Our target is a DUF2442 domain-containing protein from Alphaproteobacteria; the sequence below may be one domain of it. DUF stands for "domain of unknown function".

Target sequence: MIDVVKVLWVQPAGARRLRVRFSNGREGICDLSEMIGRDTPMLAPLADPGFFARAFVQMGTIAWPNGFDIDAIALHDEMLDAGRLEPALGGT

The site combines two kinds of surface. Apolar side chains come from L32, M35, M42, F68, I70 and L75. Around them lies a good deal of negative charge: E34, D69, D71, and the helical trio D77, E78 and D81. R38, in a loop, offers a positive charge.

The binder is a nanobody, a single antibody domain that makes contact mainly through three loops, CDR1, CDR2 and CDR3. Its residues are numbered sequentially along the chain.

Starting design: QVQLQESGGGLVQPGGSLRLSCAASGSTSSIYGMGWYRQPPGKQREWVATILRRGGTYYADSVKGRFAISRDNAKNTVYLQMNDLKPEDTAVYYCNALTLSSESWGQGTQVTVSS

In silico complex, binder last:
């Protein structure tokens, strides 16, 4: 049995940060500054805070209007390894 | 850590084709994409192509229609099919693996297009 992690919602949490909630109940803030600074043309629009804030959930991923997306598994595992995920609200 | 191993470079005549491979190993679950960059002689490294884990592909204008990037999910391996090669495609080609916080790079493979 394979559990597939999906993004449930995303909110801007700063010019280059997003608050993200996952289907496994975990939530946290990811900092995308390092990614946005890369020399990759499809990422250049994300450096504009107004465009960055237009992130949305599409089919369980985070996507931007220019077509760039980040799959939920990679995002979740990066955030987990960085100690950026908290248990879901509730339960305490 | 992610380790990357490129292969498939070589010497080819103009108009020819080569297929580069890059195998990723180690901690691969955080990789959201893999790509290729190249460094021509005496020039800065430049972006060539990227493939996202969900399958989206992106190309530099200079290679669109000639190069195709693809991925074997089961092997964590990315391929660059290079067709209609031109002398200006001569470069060291580097594979990279992308996470939100870092990039991992291979050691590069030489591609030489010469008549």
């Amino acid at each position: 049995m394979i559990d597939v992690v999906k993004v449930l919602w995303v909110q801007p949490a700063g010019a280059r940060r997003l608050r993200v909630r996952f289907s496994n109940g975990r939530e946290g803030i990811c900092d995308l500054s390092e990614m946005i600074g890369r020399d990759t043309p499809m990422l250049a629009p994300l450096a504009d805070p107004g465009f960055f804030a237009r992130a949305f959930v599409q089919m369980g991923t985070i996507a931007w209007p220019n077509g760039f997306d980040i799959d939920a598994i990679a995002l979740h595992d990066e955030m987990l390894d960085a100690g950026r995920l908290e248990p879901a609200l509730g339960g305490t | 850590q992610v380790q990357l191993q490129e292969s498939g470079g070589g010497l080819v005549q103009p108009g020819g084709s080569l297929r580069l491979s890059c195998a990723a190993s180690g901690s691969t679950s955080s990789i959201y994409g893999m790509g290729w960059y190249r460094q021509p002689p005496g020039k800065q490294r430049e972006w060539v192509a990227t493939i996202l884990r969900r399958g989206g592909t992106y190309y530099a204008d200079s290679v669109k229609g000639r190069f195709a990037i693809s991925r074997d999910n089961a092997k964590n391996t990315v391929y660059l099919q290079m067709n209609d090669l031109k002398p200006e495609d001569t470069a060291v080609y580097y594979c990279n693996a992308l996470t939100l916080s870092s990039e991992s790079w291979g050691q590069g493979t030489q591609v030489t297009v010469s008549s």

No laboratory measurements stand behind what follows: the structures and the binding effects are all computational predictions. Each mutant is compared with the working design, the best one so far.

### Mutant 1: L100N

What happens when L100, an apolar residue in CDR3, becomes a polar asparagine?

Result: L100N falls far behind in the prediction, and the starting design remains the working design. L100 packs against the target's L32, I70, L75 and E78, while its backbone hydrogen-bonds to R38. With N100 the model settles on no reliable placement, so there are no new contacts to read. A likely reason is that a polar amide is a poor substitute for an apolar side chain among L32, I70 and L75.

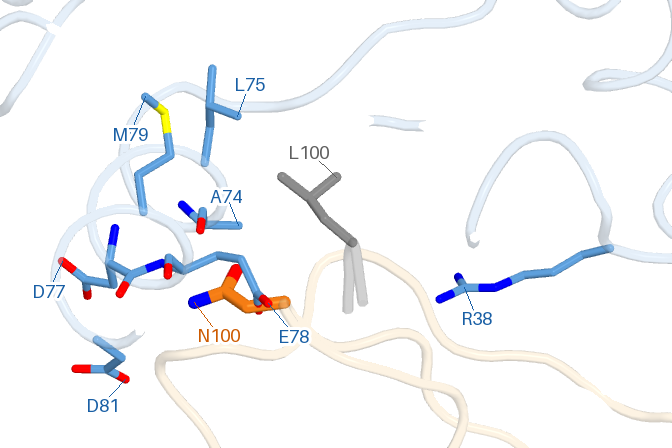
L100N, with the old side chain in gray, the new one in orange and target residues including R38, L75 and E78 in blue, laid onto the earlier pose. Here and below, any dashes link polar atoms that lie close in one sampled model; only those that persist from model to model count as bonds in the text.

### Mutant 2: S29Y

S29 is a small CDR1 residue. Can a large aromatic ring take its place?

Result: S29Y underperforms in silico, by a plain margin, and is not kept. S29 hydrogen-bonds to the target's D77. The model gives Y29 no dependable position, so the fate of that bond is unknown. The added bulk may be hard to fit here.

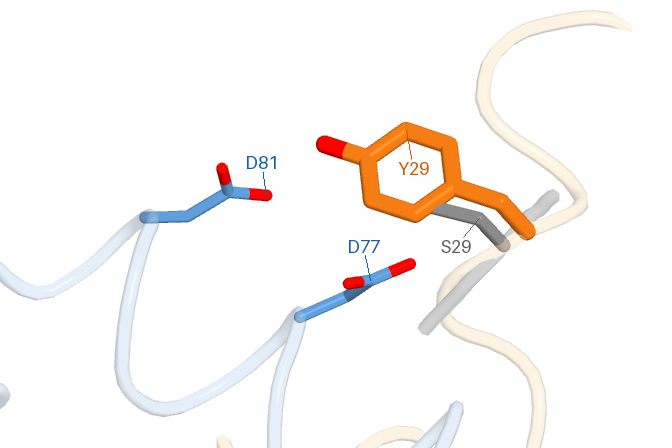
S29Y laid onto the earlier pose, with D77 and D81 of the target.

### Mutant 3: L100V

Back to position 100, this time with an edit that stays apolar and only trims the side chain. Does the smaller valine suffice?

Result: the modelled interface improves plainly, and L100V joins the working design. V100 still packs on L32, I70 and E78, and its backbone still hydrogen-bonds to R38; only the contact with L75 goes. Keeping an apolar side chain fits the surroundings, but the contacts don't show why valine should outdo leucine.

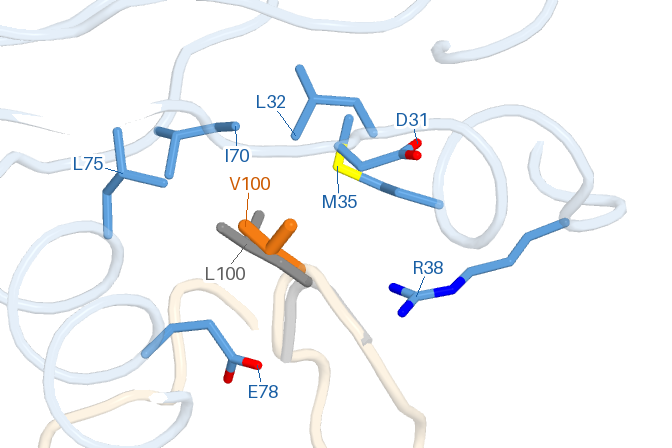
L100V beside L32, I70, L75 and R38 of the target.

### Mutant 4: S101H

Next door in CDR3, S101 becomes histidine, a larger side chain that can still hydrogen-bond. Does the extra size pay?

Result: S101H comes out level with the working design in the prediction, so S101 stays. Serine hydrogen-bonds to the target's E78; histidine does the same and also packs against it. The added packing brings no predicted gain.

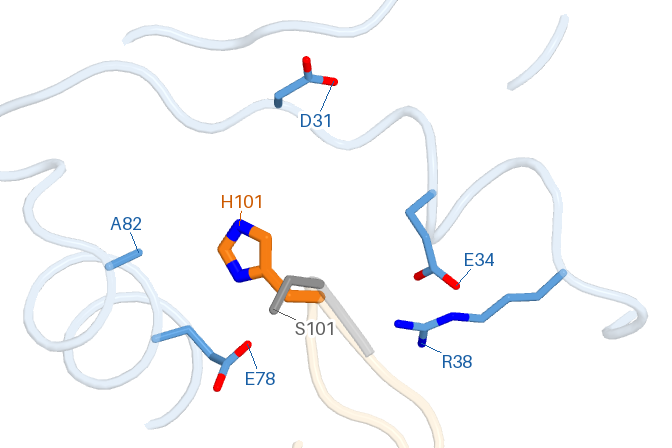
S101H near E78, E34 and R38 of the target.

### Mutant 5: R54Y/T99Y/V100K

Three edits arrive together: R54Y in CDR2, and T99Y and V100K in CDR3. Can the site absorb two new rings and a new positive charge?

Result: the modelled interface deteriorates badly, and none of the three is kept. In the working design, R54 forms a salt bridge with D69 and packs on T61, D69 and D71. T99 hydrogen-bonds to E78 and, through its backbone, to R38. V100 packs on L32, I70 and E78. The mutant has no trustworthy placement, so its contacts can't be compared. A charged lysine probably sits poorly beside L32 and I70, but the blame can't be divided among the edits.

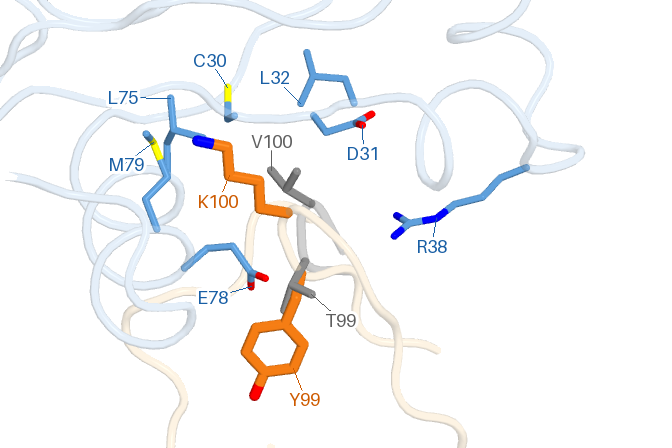
V100K and T99Y laid onto the earlier pose, with L32, R38, L75 and E78 of the target.

### Mutant 6: S30P/R53Y/L98F

Now S30P in CDR1, R53Y in CDR2 and L98F in CDR3 are combined. What do a proline, a lost charge and a new ring do together?

Result: this mutant lands far behind in the prediction, and the working design stands. S30's side chain hydrogen-bonds to the backbone of E78; P30 instead packs on I73 and A74. R53 forms a salt bridge with D71, whereas Y53 makes only slight contact there. Position 98 grazes R38 either way. New backbone hydrogen bonds from V100 and S101 to E78 don't rescue the prediction. Losing a positive charge opposite D71 is a plausible part of the cost, though the edits aren't separated.

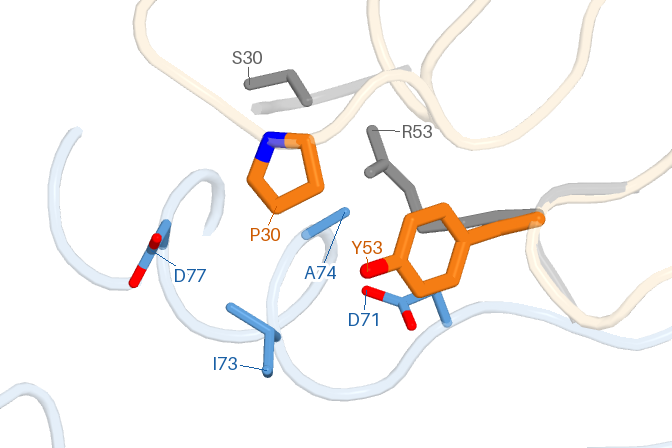
S30P and R53Y, with the old binder laid onto the new pose, near D71, I73, A74 and D77 of the target.

### Mutant 7: S30K

S30 changes again, now alone and to a long, positively charged lysine. How does the acidic helix receive it?

Result: S30K comes out far ahead in the prediction and enters the working design. The serine's bond to the backbone of E78 goes, as does T99's hydrogen bond to E78. In exchange, K30 packs on D77 and E78 and forms a salt bridge with D81. A positive charge among three acidic residues is the likely source of the gain.

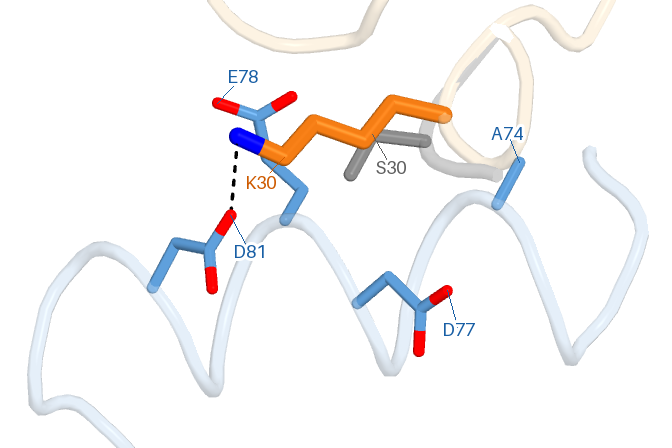
S30K beside D77, E78 and D81 of the target.

### Mutant 8: S29Y/T50Y/S101W/E103Q

Here are four edits: S29Y in CDR1, T50Y in CDR2, and S101W and E103Q in CDR3. Do three big rings bring a better fit?

Result: the mutant underperforms in silico by a large margin, and nothing is carried forward. Yet many contacts look healthy. Y29 packs on D77 and hydrogen-bonds to D81, Y50 packs on M42 as T50 does, and W101 reaches C30, D31, E78 and M79. Q103 still packs on R38. Elsewhere, K30 no longer packs on D77, V100 loses I70, and Y37 loses its bond to the backbone of D39. Those losses may matter, but the contact list doesn't settle why the drop is so large.

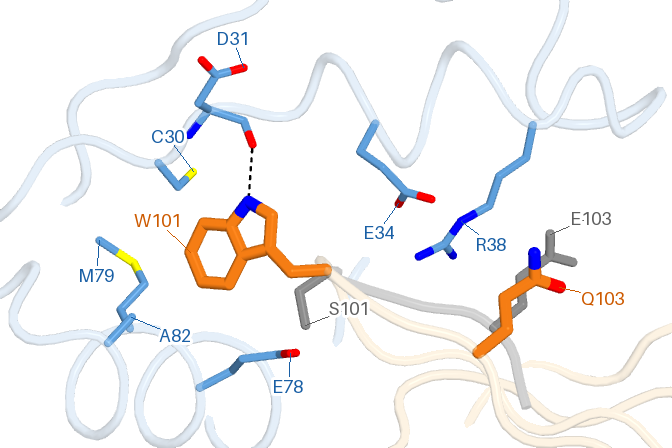
S101W and E103Q near C30, D31, R38, E78 and M79 of the target.

### Mutant 9: Y32R/R53G/T99S

One edit falls in each loop: Y32R in CDR1, R53G in CDR2 and T99S in CDR3. What if an aromatic ring turns into a charge while a charge disappears?

Result: the modelled interface deteriorates sharply, and the working design is unchanged. Y32 packs on M35, F68 and I70 and hydrogen-bonds to R38; R53 pairs with D71; T99's backbone bonds to R38. No confident arrangement emerges for the mutant. Arginine at 32 would probably suit that apolar patch poorly, but the three edits can't be told apart.

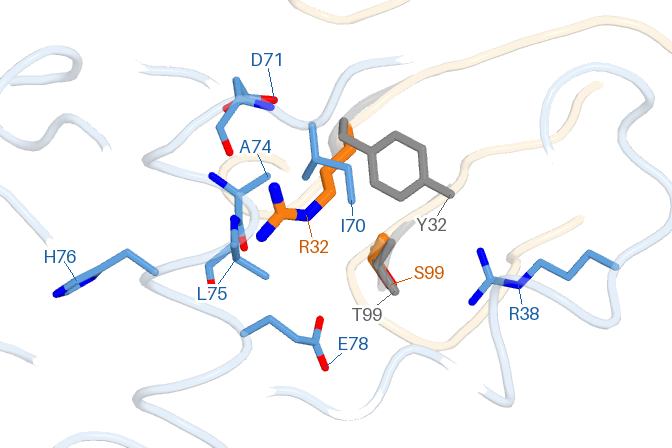
Y32R and T99S laid onto the earlier pose, with R38, I70, D71 and E78 of the target.

### Mutant 10: Y32F/Y58F/E103Q

Two tyrosines lose their hydroxyls, Y32F in CDR1 and Y58F in CDR2, while E103Q removes a negative charge from CDR3. Are those polar groups needed?

Result: this mutant outperforms the working design in silico, plainly, and all three edits are kept. F32 gives up the hydrogen bond to R38 but still packs on M35, F68 and I70. F58 gives up its bond to the backbone of G67, yet packs on G67 as well as M42. Q103 stays packed on R38. Phenylalanine may simply suit these largely apolar surroundings; which edit brings the gain is unknown.

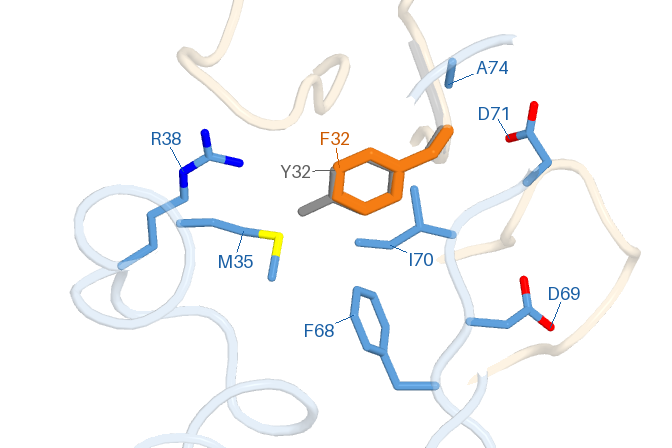
Y32F near M35, R38, F68 and I70 of the target.

### Mutant 11: S29R/F32L/L52Y/V100T

S29R and F32L alter CDR1, L52Y alters CDR2 and V100T alters CDR3. Can a new charge and a new ring offset the loss of an old ring?

Result: the answer is a large step behind in the prediction, so all four edits are dropped. R29 does form a salt bridge with D77, and Y52 adds M42 to the contact with F68. But L32 keeps only I70, losing M35 and F68. T100 reaches L75 while losing E78 and the backbone bond to R38. The smaller contact at 32, where an aromatic ring is gone, may contribute; the edits are not isolated.

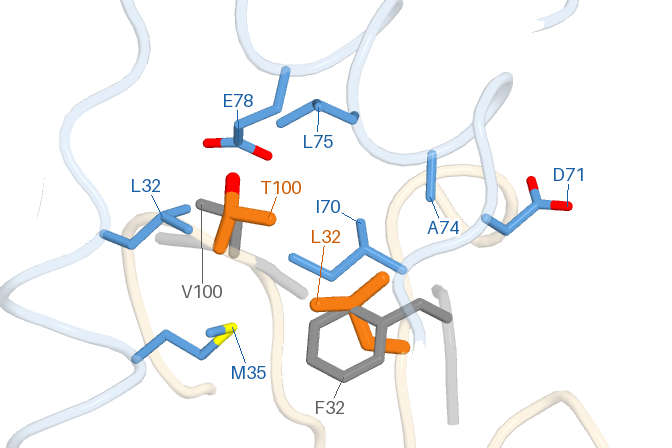
V100T and F32L near L32, M35, I70 and L75 of the target.

### Mutant 12: S102A

S102 in CDR3 becomes alanine, losing its hydroxyl. Does the interface notice?

Result: S102A neither gains nor loses ground in the prediction, and S102 stays. In both versions the residue's backbone hydrogen-bonds to R38. That bond doesn't depend on the side chain, which probably explains the tolerance.

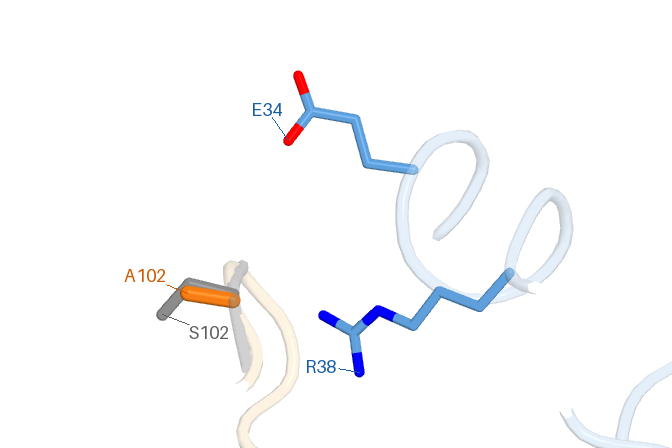
S102A beside E34 and R38 of the target.

### Mutant 13: F32L/R53L/S101G

F32L in CDR1, R53L in CDR2 and S101G in CDR3 strip away a ring, a charge and a hydroxyl. How much can go?

Result: the modelled interface deteriorates by a wide margin, and the working design holds. L32 again contacts only I70. L53 packs on D71 but has no salt bridge, and G101 bonds to E78 through its backbone instead of its side chain. An apolar leucine is a weak replacement for arginine opposite an aspartate, a likely part of a shared cost.

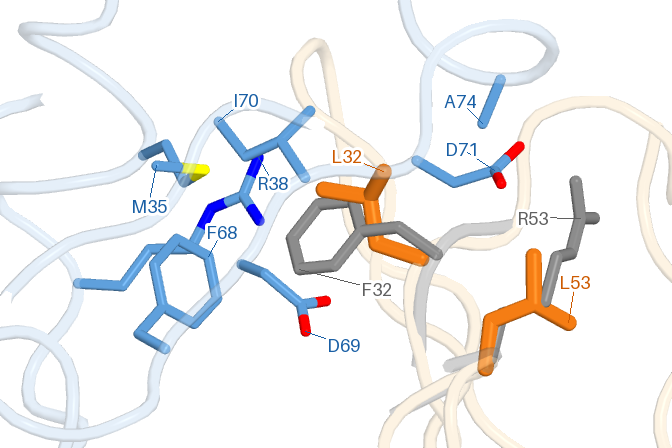
F32L and R53L near M35, F68, I70 and D71 of the target.

### Mutant 14: T28V/R54T/G56T/L98M

T28V lies in CDR1, R54T and G56T in CDR2, and L98M in CDR3. Can CDR2 afford to swap an arginine for a short threonine?

Result: the mutant comes out plainly ahead in the prediction, and all four edits join the working design. R54 packs on T61, D69 and D71; T54 keeps D69, now with a hydrogen bond. T56 lightly touches G67 and D69, M98 brushes R38 and T40, and L52 now packs on D69. Position 28 has no steady target contact before or after. A small polar side chain can evidently serve beside D69 in the model, but the gain belongs to the set.

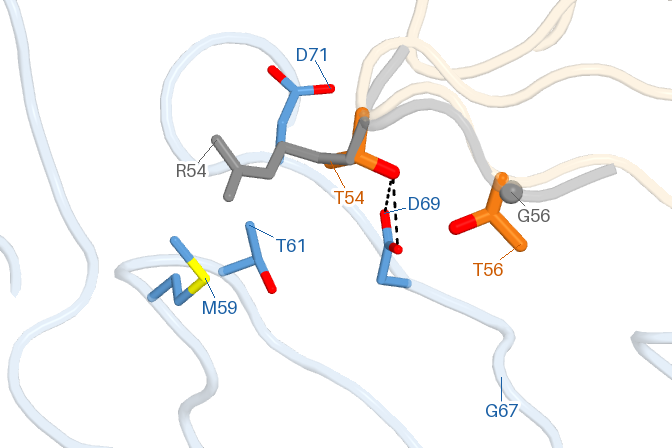
R54T and G56T near T61, G67, D69 and D71 of the target.

### Mutant 15: L52V/V100E/S101T

L52V trims CDR2, while V100E and S101T change CDR3. What does a negative charge do at position 100?

Result: the mutant trails far behind in silico, and its edits are discarded. L52 packs on F68 and D69, V100 on L32, I70 and E78, and S101 hydrogen-bonds to E78. The mutant's pose is too uncertain to compare. Glutamate would probably be unwelcome beside apolar residues and the like-charged E78, though its two companions may also contribute.

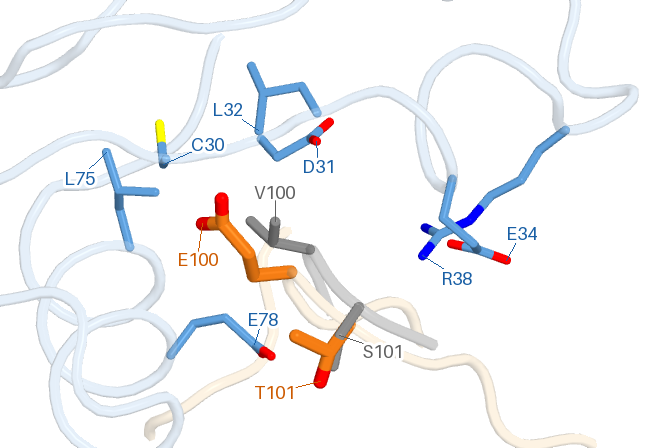
V100E and S101T laid onto the earlier pose, with L32, R38, L75 and E78 of the target.

### Mutant 16: L52N

L52 now changes alone, from apolar leucine to polar asparagine. Can hydrogen bonds replace greasy contact?

Result: L52N comes out behind in the prediction, plainly though not drastically, and L52 stays. N52 still packs on F68 and gains hydrogen bonds to D69, side chain and backbone alike. W47 loses M42 while M98 gains it. The new bonds don't compensate, perhaps because a polar side chain is less at ease against F68.

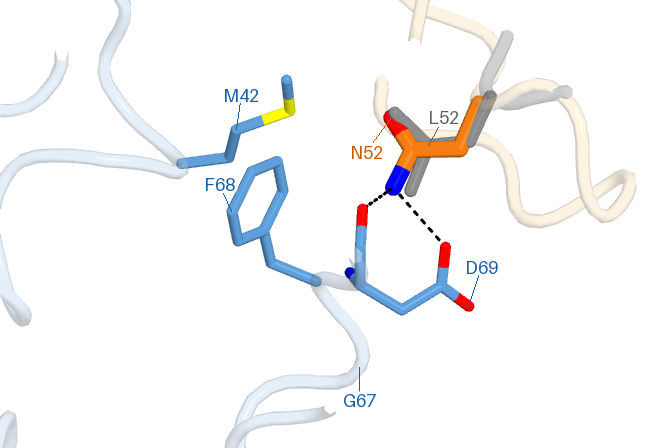
L52N near M42, F68 and D69 of the target.

### Mutant 17: R53V/M98D/Q103E

R53V removes a positive charge from CDR2; M98D and Q103E add two negative ones to CDR3. Where does that leave the binder?

Result: far behind in the prediction, with no edit retained. The binder shifts on the target. V53 has no steady contact, so the salt bridge with D71 is gone. D98 now meets A15 and R17, and E103 leaves R38 to graze R17. The new acidic groups may favor R17, but no single edit can be held responsible.

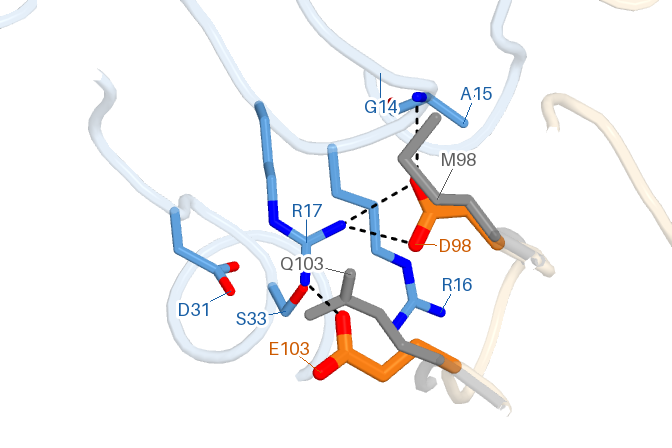
M98D and Q103E, with the old binder laid onto the new pose, near A15, R17 and D31 of the target.

### Mutant 18: T50V

T50 in CDR2 becomes valine, similar in size but without the hydroxyl. Does M42 care?

Result: T50V matches the working design in the prediction, and T50 remains. Both side chains pack on M42. T56 gains a hydrogen bond to D69, while M98 takes up a contact with M42 that W47 gives up. Similar size and preserved packing offer a simple reason for the tie.

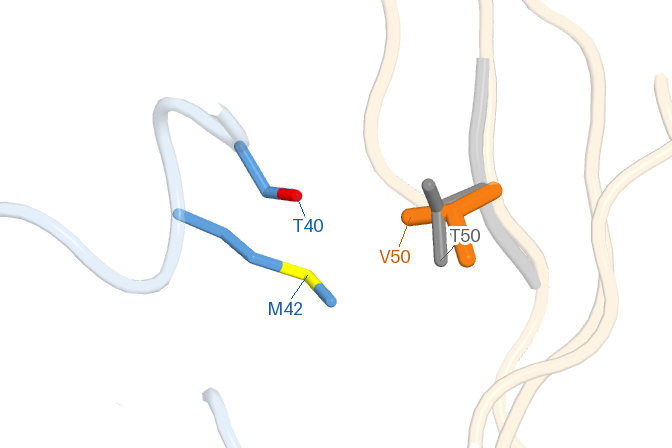
T50V beside T40 and M42 of the target.

### What the target wants

The best design overall is the one that emerged with T28V/R54T/G56T/L98M, built on L100V, S30K and Y32F/Y58F/E103Q. It is predicted to be far ahead of the starting design.

Final design: QVQLQESGGGLVQPGGSLRLSCAASGSVSKIFGMGWYRQPPGKQREWVATILRTGTTFYADSVKGRFAISRDNAKNTVYLQMNDLKPEDTAVYYCNAMTVSSQSWGQGTQVTVSS

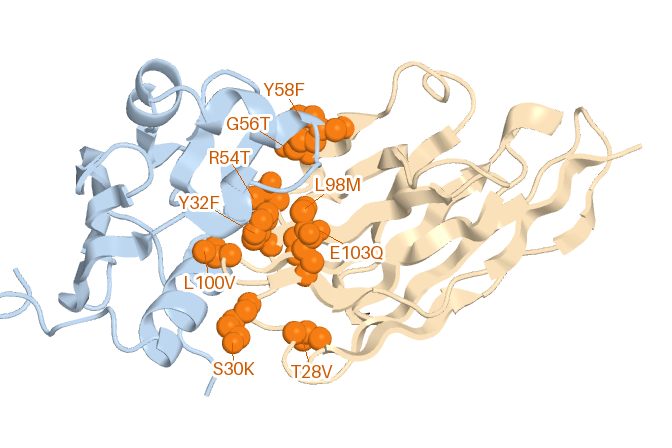
The whole final complex, with the target in pale blue, the binder in pale orange and the side chains that differ from the start as orange spheres.

What do the predictions favor? First, a positive charge at position 30, facing D77, E78 and D81: S30K is the clearest single gain. Arginine at 53, paired with D71, also looks worth keeping. Every mutant that replaces it falls far behind, but always alongside other edits.

Second, an apolar core. Position 100 favors a compact apolar side chain, with valine ahead of leucine and asparagine far behind; lysine, threonine and glutamate appear only in losing combinations. Position 52 favors leucine over asparagine, while valine and tyrosine there remain untested alone. Position 32 seems to want an aromatic ring on M35, F68 and I70. Phenylalanine belongs to a winning set, and leucine and arginine to losing ones.

Third, restraint around the edges. S29 is better left small than made tyrosine. S101 tolerates histidine, S102 tolerates alanine and T50 tolerates valine, none with a predicted gain. Threonine at 54 and phenylalanine at 58 work within successful sets, so their separate worth is unknown.

What should be avoided? Polar or charged side chains against the apolar patch, and the loss of positive charge opposite the acidic residues. More contacts alone are no guarantee either, as the mutant carrying S101W shows.